# Side-chain chemistry at a nanobody interface with a DUF1416 protein

The site on this DUF1416 domain-containing protein, from an Actinomycetes bacterium, posed a problem of mixed chemistry. Its strands presented phenylalanine and alanine among serines and threonines, bordered by charged residues and glycine-containing loops. A binder had to cover nonpolar surface while accommodating the polar groups around it.

Target sequence: MCGANPERTQTGDYAITGTVAVDGVRRPGAYVRLLDKDGEFVAESPTSREGSFAFFAAPGDWTVRLILPTGSIDRRTVLTEKGGASVEFAV

Starting nanobody: QVQLQESGGGLVQPGGSLRLSCAASGLIDDVNYMSWYRQAPGKERELVATTNLEVDFTQYADSVKGRFTISRDNAKNTVSLQMNSLKPEDTAVYYCNLLSLIGGKPYFYWGQGTQVTVSS

Modelled complex:
Amino acid sequence: MCGANPERTQTGDYAITGTVAVDGVRRPGAYVRLLDKDGEFVAESPTSREGSFAFFAAPGDWTVRLILPTGSIDRRTVLTEKGGASVEFAV
Amino acid sequence: QVQLQESGGGLVQPGGSLRLSCAASGLIDDVNYMSWYRQAPGKERELVATTNLEVDFTQYADSVKGRFTISRDNAKNTVSLQMNSLKPEDTAVYYCNLLSLIGGKPYFYWGQGTQVTVSS
Repeated sequence: MCGANPERTQTGDYAITGTVAVDGVRRPGAYVRLLDKDGEFVAESPTSREGSFAFFAAPGDWTVRLILPTGSIDRRTVLTEKGGASVEFAV
Repeated sequence: QVQLQESGGGLVQPGGSLRLSCAASGLIDDVNYMSWYRQAPGKERELVATTNLEVDFTQYADSVKGRFTISRDNAKNTVSLQMNSLKPEDTAVYYCNLLSLIGGKPYFYWGQGTQVTVSS
């Protein structure tokens, strides 16, 4: 892993990352939404290869919503000053 | 080794336009997001815009929506930020950022920054 710096402390290095697996299989092309602390829509993304996604946000309380034909699933997370929050969906 | 090179900064009057460019080299063939951040004097660095190099995804700060547009040229691993209707509050150093998800794990890389000054 060239160029990586795992101990970054600078403001602005914040992402909420995660993956989506359905029946044990990573699912590309699923849709996830980022909602703020008041439940308001911020952003939406399809998952990439290996079912992964990222949203860029300031520290705070966030909700990631997975949208499936069968309904939606919410995961709450807290993004801190250390950066990075990970949200996993195994459905 | 991943490297990011920004260009296109400068001095412009309010209401003017600038186009920033960021070229990435040494990318690992994995999931990559390229972003612009900015930092004004006395302020924390903030996200301006981001895009994914493979899937259709963009994110913009509320303060720039409708005025700034991020675009990509995936053949060259290059992103551009078109900045229209510039205001003095847009004055900042603008940084290119790469987020690589390698095995699902995030790695951040930063450019050196380019100065944008909006002043009459």

All structures and effects were computed rather than measured, with each effect obtained by comparing predicted interfaces. Numbering ran sequentially along each chain and followed no antibody scheme.

In the starting model, binder Y33, L47, T50, Q59 and L99 surrounded target F56. Binder D29 and E54 formed salt bridges with target R49, while binder R45 paired with target D13. A script chose the mutations, applying each set to the best design so far.

## Y109W

The CDR3 mutation Y109W was predicted to be neutral. The tyrosine had no steady partner, whereas tryptophan reached target A4 and N5. This added packing near the target's N terminus brought no evident advantage, and the starting design was retained.

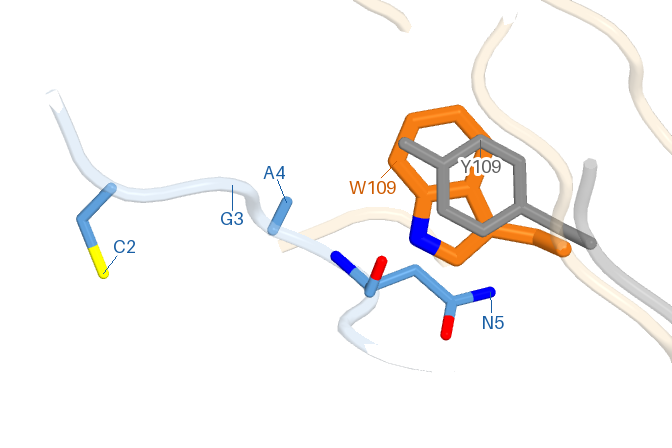
Y109W is shown near target C2, G3, A4 and N5, with the old side chain gray, the new one orange and target residues blue. These views use one predicted model apiece and draw its polar contacts as dashes; the discussion ignores those that don't recur across predictions.

## Y33M/F108W

Y33M/F108W was expected to enhance affinity and became the best design so far. Binder F108 had touched target D13 and A15; the larger indole also covered G12, F56 and G83, and the residue formed backbone-mediated hydrogen bonds with T9, Q10 and G83. Binder M33 kept contact with target F56 but lost tyrosine's hydrogen bond to A54, and the pose shifted. Tryptophan seemed the likelier contributor, although neither mutation was isolated.

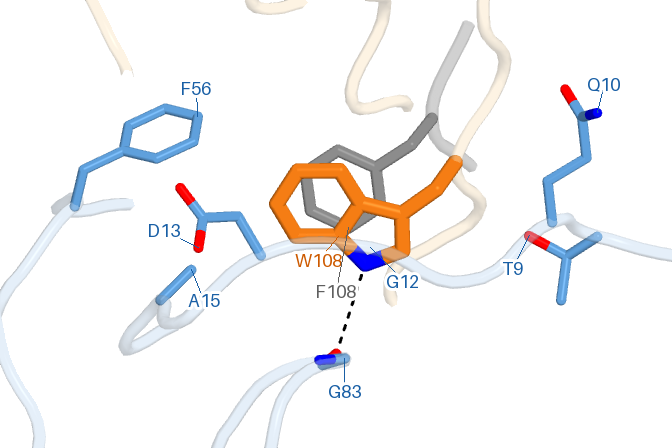
F108W is shown with target T9, Q10, G12, D13, A15, F56 and G83.

## E54Q

E54Q, in CDR2, left predicted binding essentially unchanged and was not kept. Glutamate had formed a salt bridge and a backbone hydrogen bond with target R49, whereas glutamine only grazed S48 and R49. The charge pair apparently contributed little, perhaps because water competed for it.

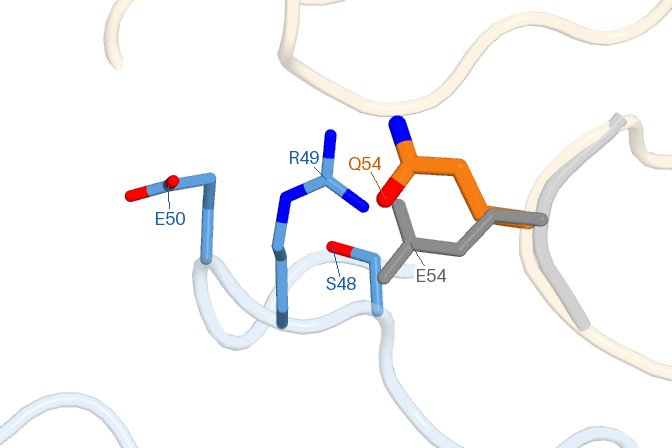
E54Q is shown beside target S48, R49 and E50.

## V31I/W108F

The candidate V31I/W108F came out far behind in the prediction and was discarded. In a shifted pose, binder I31 added target S48 and F53 to valine's contact with S52. Binder F108, however, retained only target D13 and F56 and none of tryptophan's hydrogen bonds, a loss that plausibly outweighed the extra CDR1 packing.

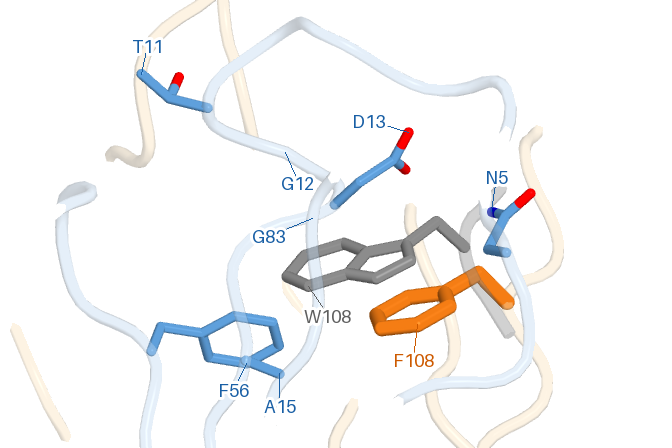
W108F is shown with target residues including G12, D13, A15, F56 and G83.

## D30N/W108T

D30N/W108T was predicted to destabilize the complex greatly and was dropped. Binder N30 loosened the contact with target E50, while binder T108 merely brushed target E7, R8, T9 and D13 as the pose moved. Threonine was probably too short to span the surface that the indole had covered.

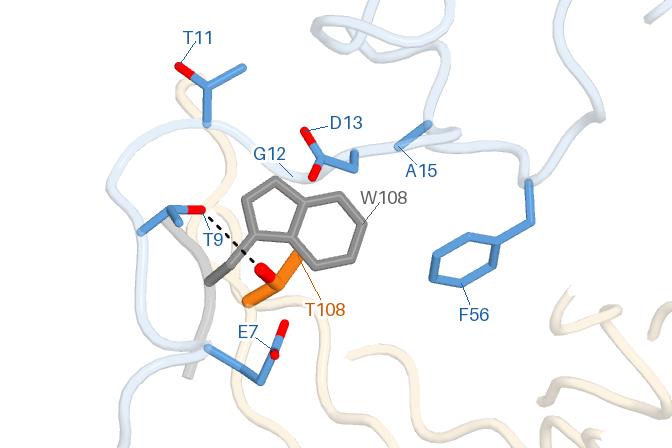
W108T is shown with target residues including E7, T9, D13 and F56.

## L99F

A single CDR3 mutation, L99F, was predicted to strengthen binding and was carried forward. Leucine had contacted only target F56, but phenylalanine reached A54 as well. Elsewhere, binder M33 gained target A54 and binder Y107 gained target R8 and Q10, although hydrogen bonds to the target backbone at G83 and T11 disappeared. The broad ring likely covered the nonpolar strand surface more completely.

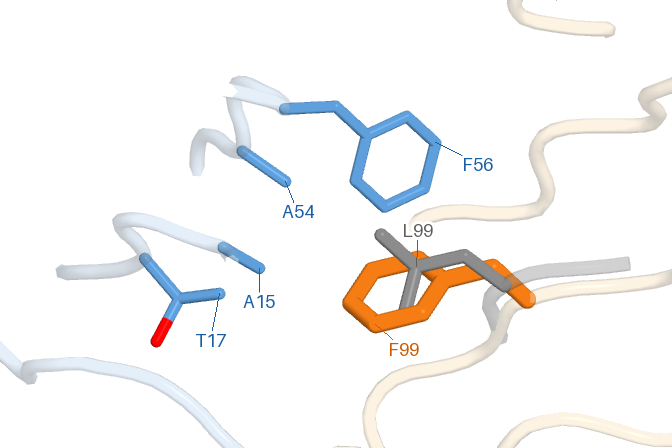
L99F is shown with target A15, T17, A54 and F56.

## V31L/F99I/P106N/W108T

V31L/F99I/P106N/W108T was expected to reduce affinity sharply and was not adopted. No reliable binding arrangement emerged, so new contacts could not be assigned. Removing binder F99 and W108, both of which had rested against target F56, was a plausible cause, but the four effects could not be separated.

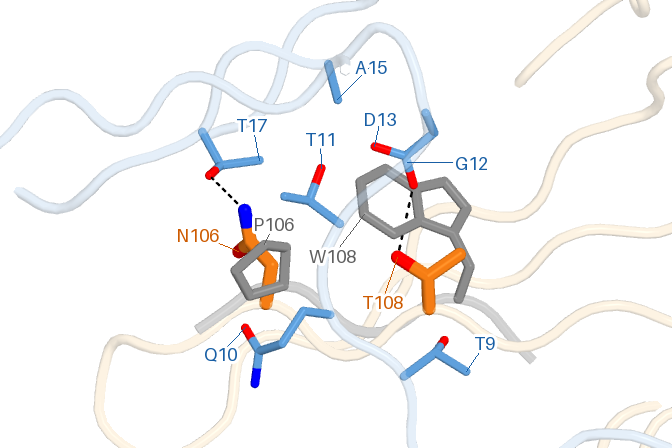
W108T and P106N are shown with target residues including T9, Q10, D13 and T17.

## F57L/F99S

The prediction placed F57L/F99S far behind, and it was set aside. Binder F57 had lain against target E44, S45 and F55, and binder F99 against target A54 and F56. The nanobody now adopted a different pose, with leucine scarcely reaching target S48 and serine scarcely reaching F56. One or both rings may have helped to fix its orientation on the strands.

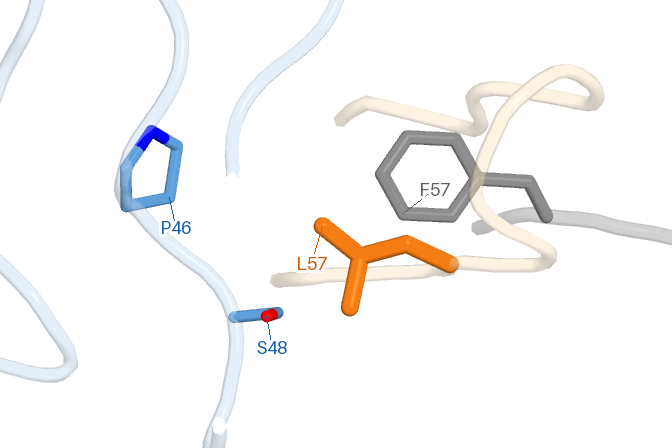
F57L is shown near target P46 and S48, with the old binder laid onto the new pose.

## D30V/L101N/P106S/W108Y

D30V/L101N/P106S/W108Y was predicted to be strongly deleterious and was rejected. Its placement was too uncertain to interpret. Valine could not reproduce the side-chain hydrogen bonds from binder D30 to target S48 and S52, asparagine replaced a leucine resting on target T17, and tyrosine offered less surface than tryptophan. Any of these, or the loss of proline's rigidity, could have mattered.

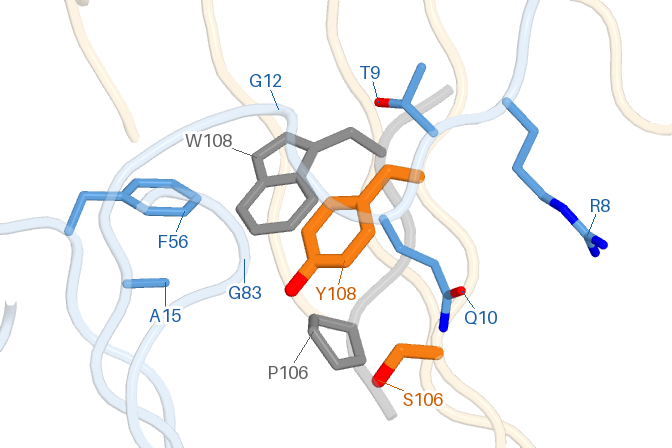
W108Y and P106S are shown near target T9, Q10, F56 and G83, with the variant laid onto the earlier pose.

## D30G/V31D/M33Y/P106R

D30G/V31D/M33Y/P106R came out ahead in the prediction and became the best design so far. Binder P106 had made only glancing contact, whereas arginine hydrogen-bonded to target T17, S86 and the backbone of G83 and A85. Its long reach and multiple donors appeared well suited to these hydroxyl and carbonyl groups.

In CDR1, G30 gave up aspartate's hydrogen bonds, but D31 took over the one to target S52, and binder Y33 restored the bond to the target A54 backbone. The shifted pose also recovered salt bridges from binder D29 and R45 to target R49 and D13, respectively. No single mutation could be credited.

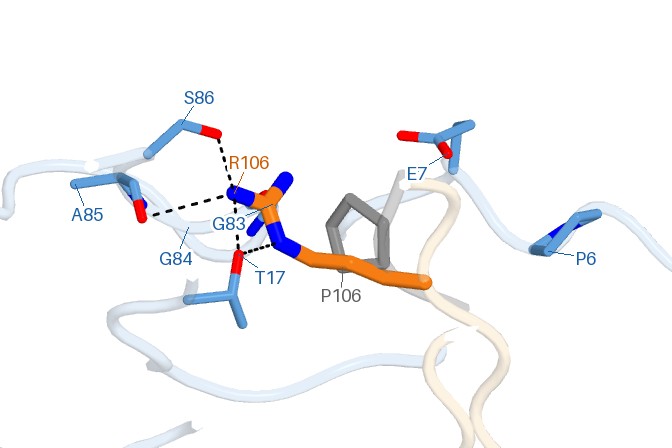
P106R is shown with target residues including T17, G83, G84, A85 and S86.

## Y33F/R106Y

Y33F/R106Y was predicted to weaken binding and was not retained. Binder F33 still covered target A54 and F56 but lacked the hydroxyl for the backbone hydrogen bond. Binder Y106 exchanged arginine's polar network for packing against target P6. Lost hydrogen bonding at either position could have explained the decline.

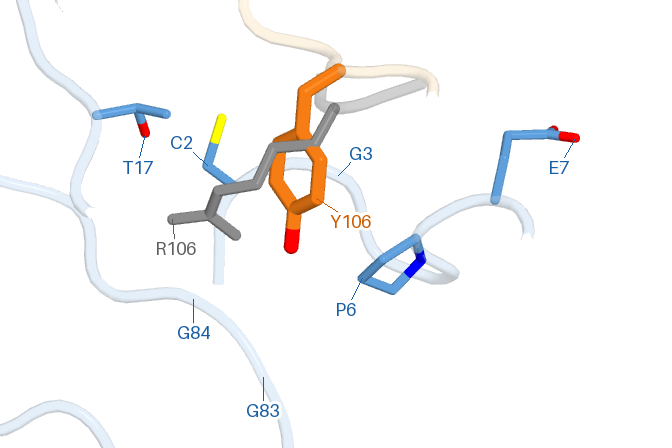
R106Y is shown with target residues including P6, T17, G83 and G84.

## D56T

D56T, in CDR2, was expected to reduce affinity, so aspartate stayed. Threonine settled against target P46, which aspartate had hardly reached. Meanwhile, binder V55 lost that same proline, binder D29 lost its salt bridge and binder F99 lost target A54. Other contacts formed, however, and the local change alone did not explain the result.

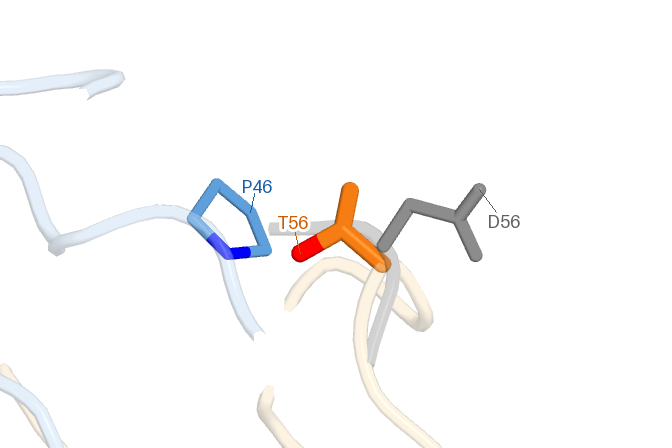
D56T is shown beside target P46.

## Y33L

The CDR1 mutation Y33L was predicted to destabilize the complex severely and was discarded. Leucine preserved packing with target A54 and F56 but not the backbone hydrogen bond, and binder R45 lost its bonds to target G12 and D13. Tyrosine's ring and hydroxyl thus appeared valuable in this background, although methionine had been accommodated earlier alongside F108W.

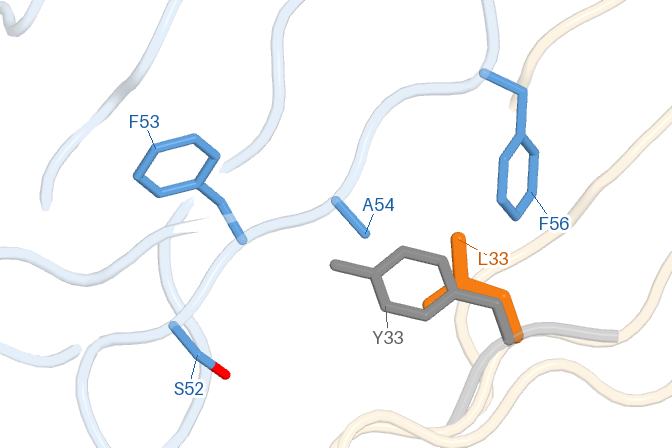
Y33L is shown with target S52, F53, A54 and F56.

## D31R/L101T

D31R/L101T fell far behind in the prediction and was dropped, yielding no dependable pose. Binder D31 had hydrogen-bonded to target S52, and binder L101 had covered target T17. A bulky cation near target R49 might have been unfavorable, as might the shorter threonine, but neither explanation could be confirmed.

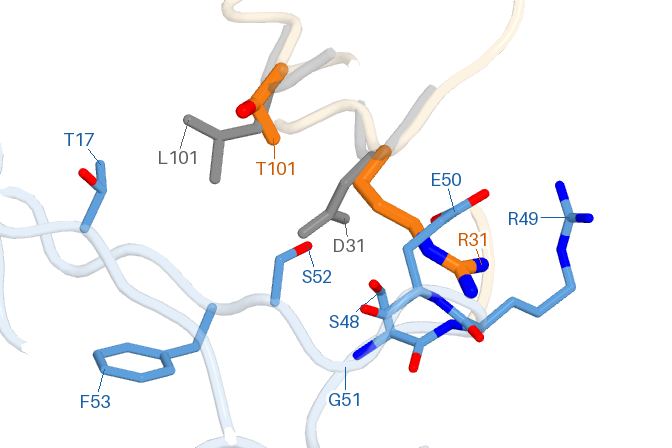
D31R and L101T are shown near target T17, S48, R49 and S52, with the variant laid onto the earlier pose.

## Y107Q

Y107Q had a neutral predicted effect and was not carried forward. Neither side chain at this CDR3 position engaged the target consistently. The pose shifted, and binder R106 replaced binder R45 as the salt-bridge partner of target D13, an exchange that may have roughly balanced out.

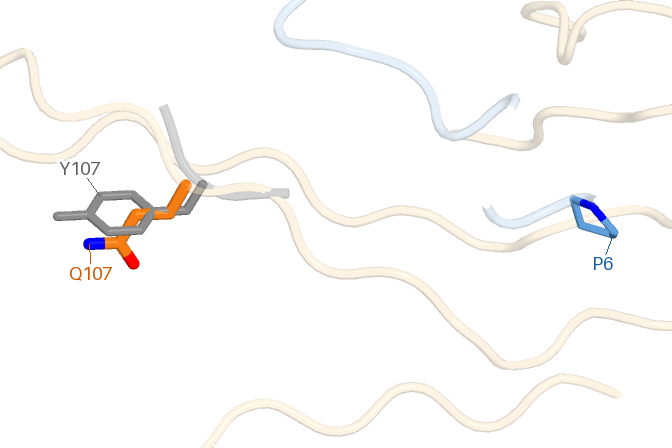
Y107Q is shown with target P6.

## E54D/V55T

The CDR2 candidate E54D/V55T came out level in the prediction, leaving the best design so far in place. The shorter aspartate lost the salt bridge to target R49, while threonine, similar in shape to valine, maintained contact with target P46. As with E54Q, that salt bridge appeared dispensable.

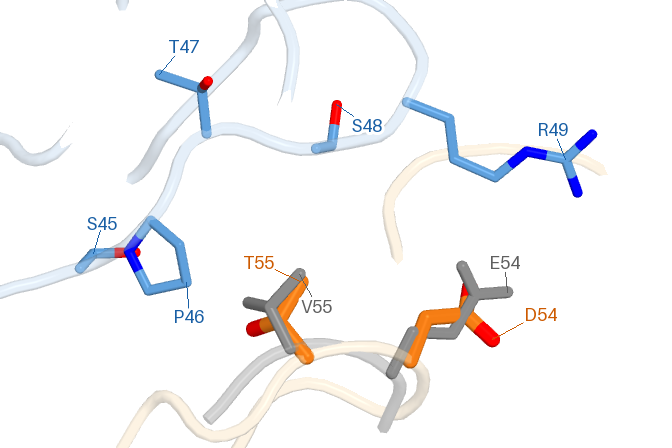
V55T and E54D are shown with target S45, P46, T47, S48 and R49.

## Y107R

Y107R was expected to leave affinity about the same and was not kept. Like tyrosine, arginine found no lasting target partner, although contacts rearranged elsewhere. Extra positive charge on CDR3 seemed to offer little without suitable groups within reach.

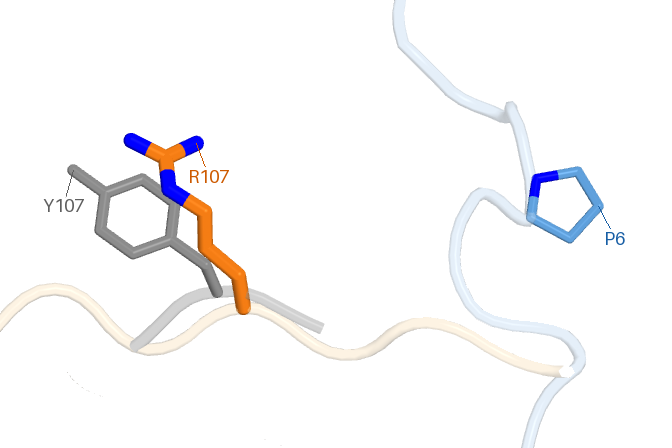
Y107R is shown with target P6.

## R106P/W108F

R106P/W108F was predicted to weaken binding greatly and was rejected. Proline abolished the hydrogen bonds to target T17, G83, A85 and S86. Phenylalanine made only marginal contacts in the shifted pose, where tryptophan had covered target G12, D13, A15 and F56. Together, these reversions probably removed much of CDR3's hold.

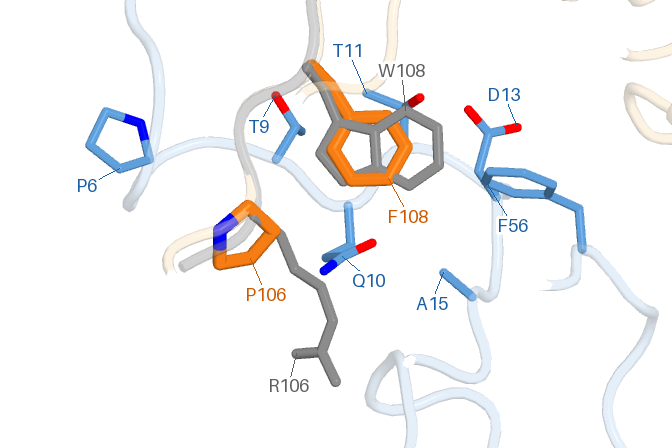
W108F and R106P are shown with target residues including P6, T9, D13, A15 and F56.

## F57T/F99V

F57T/F99V was predicted to be highly deleterious and was not adopted. Binder T57 hydrogen-bonded to the target E44 backbone and still touched S45, but lost F55. Binder V99 kept target F56 while losing T17 and A54. The new polar contact apparently could not compensate for the reduced aromatic coverage.

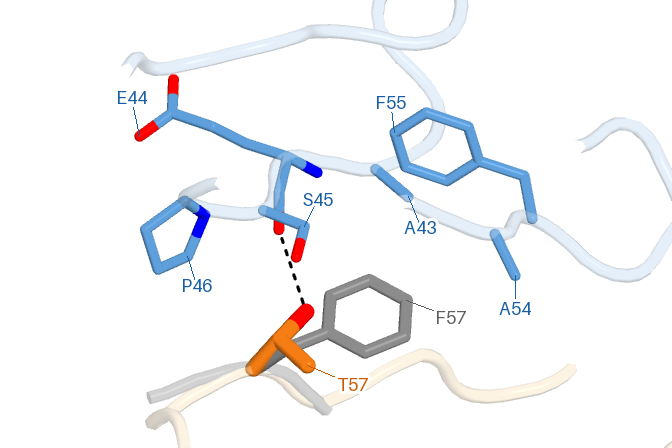
F57T is shown with target A43, E44, S45, P46, A54 and F55.

## D30G/V31D/L99F/P106R/F108W

The best design overall arose from the D30G/V31D/M33Y/P106R candidate and carried five net mutations. It came out far ahead of the start in the prediction, with a confidently modelled interface.

Final sequence: QVQLQESGGGLVQPGGSLRLSCAASGLIDGDNYMSWYRQAPGKERELVATTNLEVDFTQYADSVKGRFTISRDNAKNTVSLQMNSLKPEDTAVYYCNLFSLIGGKRYWYWGQGTQVTVSS

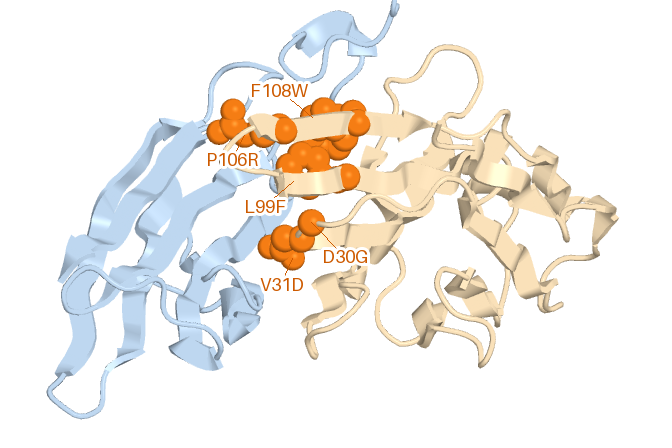
The whole final complex is shown with the target pale blue, the binder pale orange and side chains differing from the start as orange spheres.

The predictions favored large aromatic side chains around target F56: tyrosine at binder position 33, which also bonded to the target backbone, phenylalanine at 99 and tryptophan at 108. Single mutations supported the first two. Evidence for W108, and for binder F57 against target E44, S45 and F55, was consistent but came only from combined mutations.

Around this core, the favored design placed a long hydrogen-bond donor, binder R106, by target T17 and G83–S86, and a short acceptor, binder D31, by target S52, while keeping binder L101 on target T17. None of these was tested alone. Binder positions 54, 55, 107 and 109 tolerated the replacements tried. The predictions argued against shrinking the core aromatics, replacing binder D56 with threonine, or giving up the hydrogen bonds that binder Y33 and R106 made to the target backbone.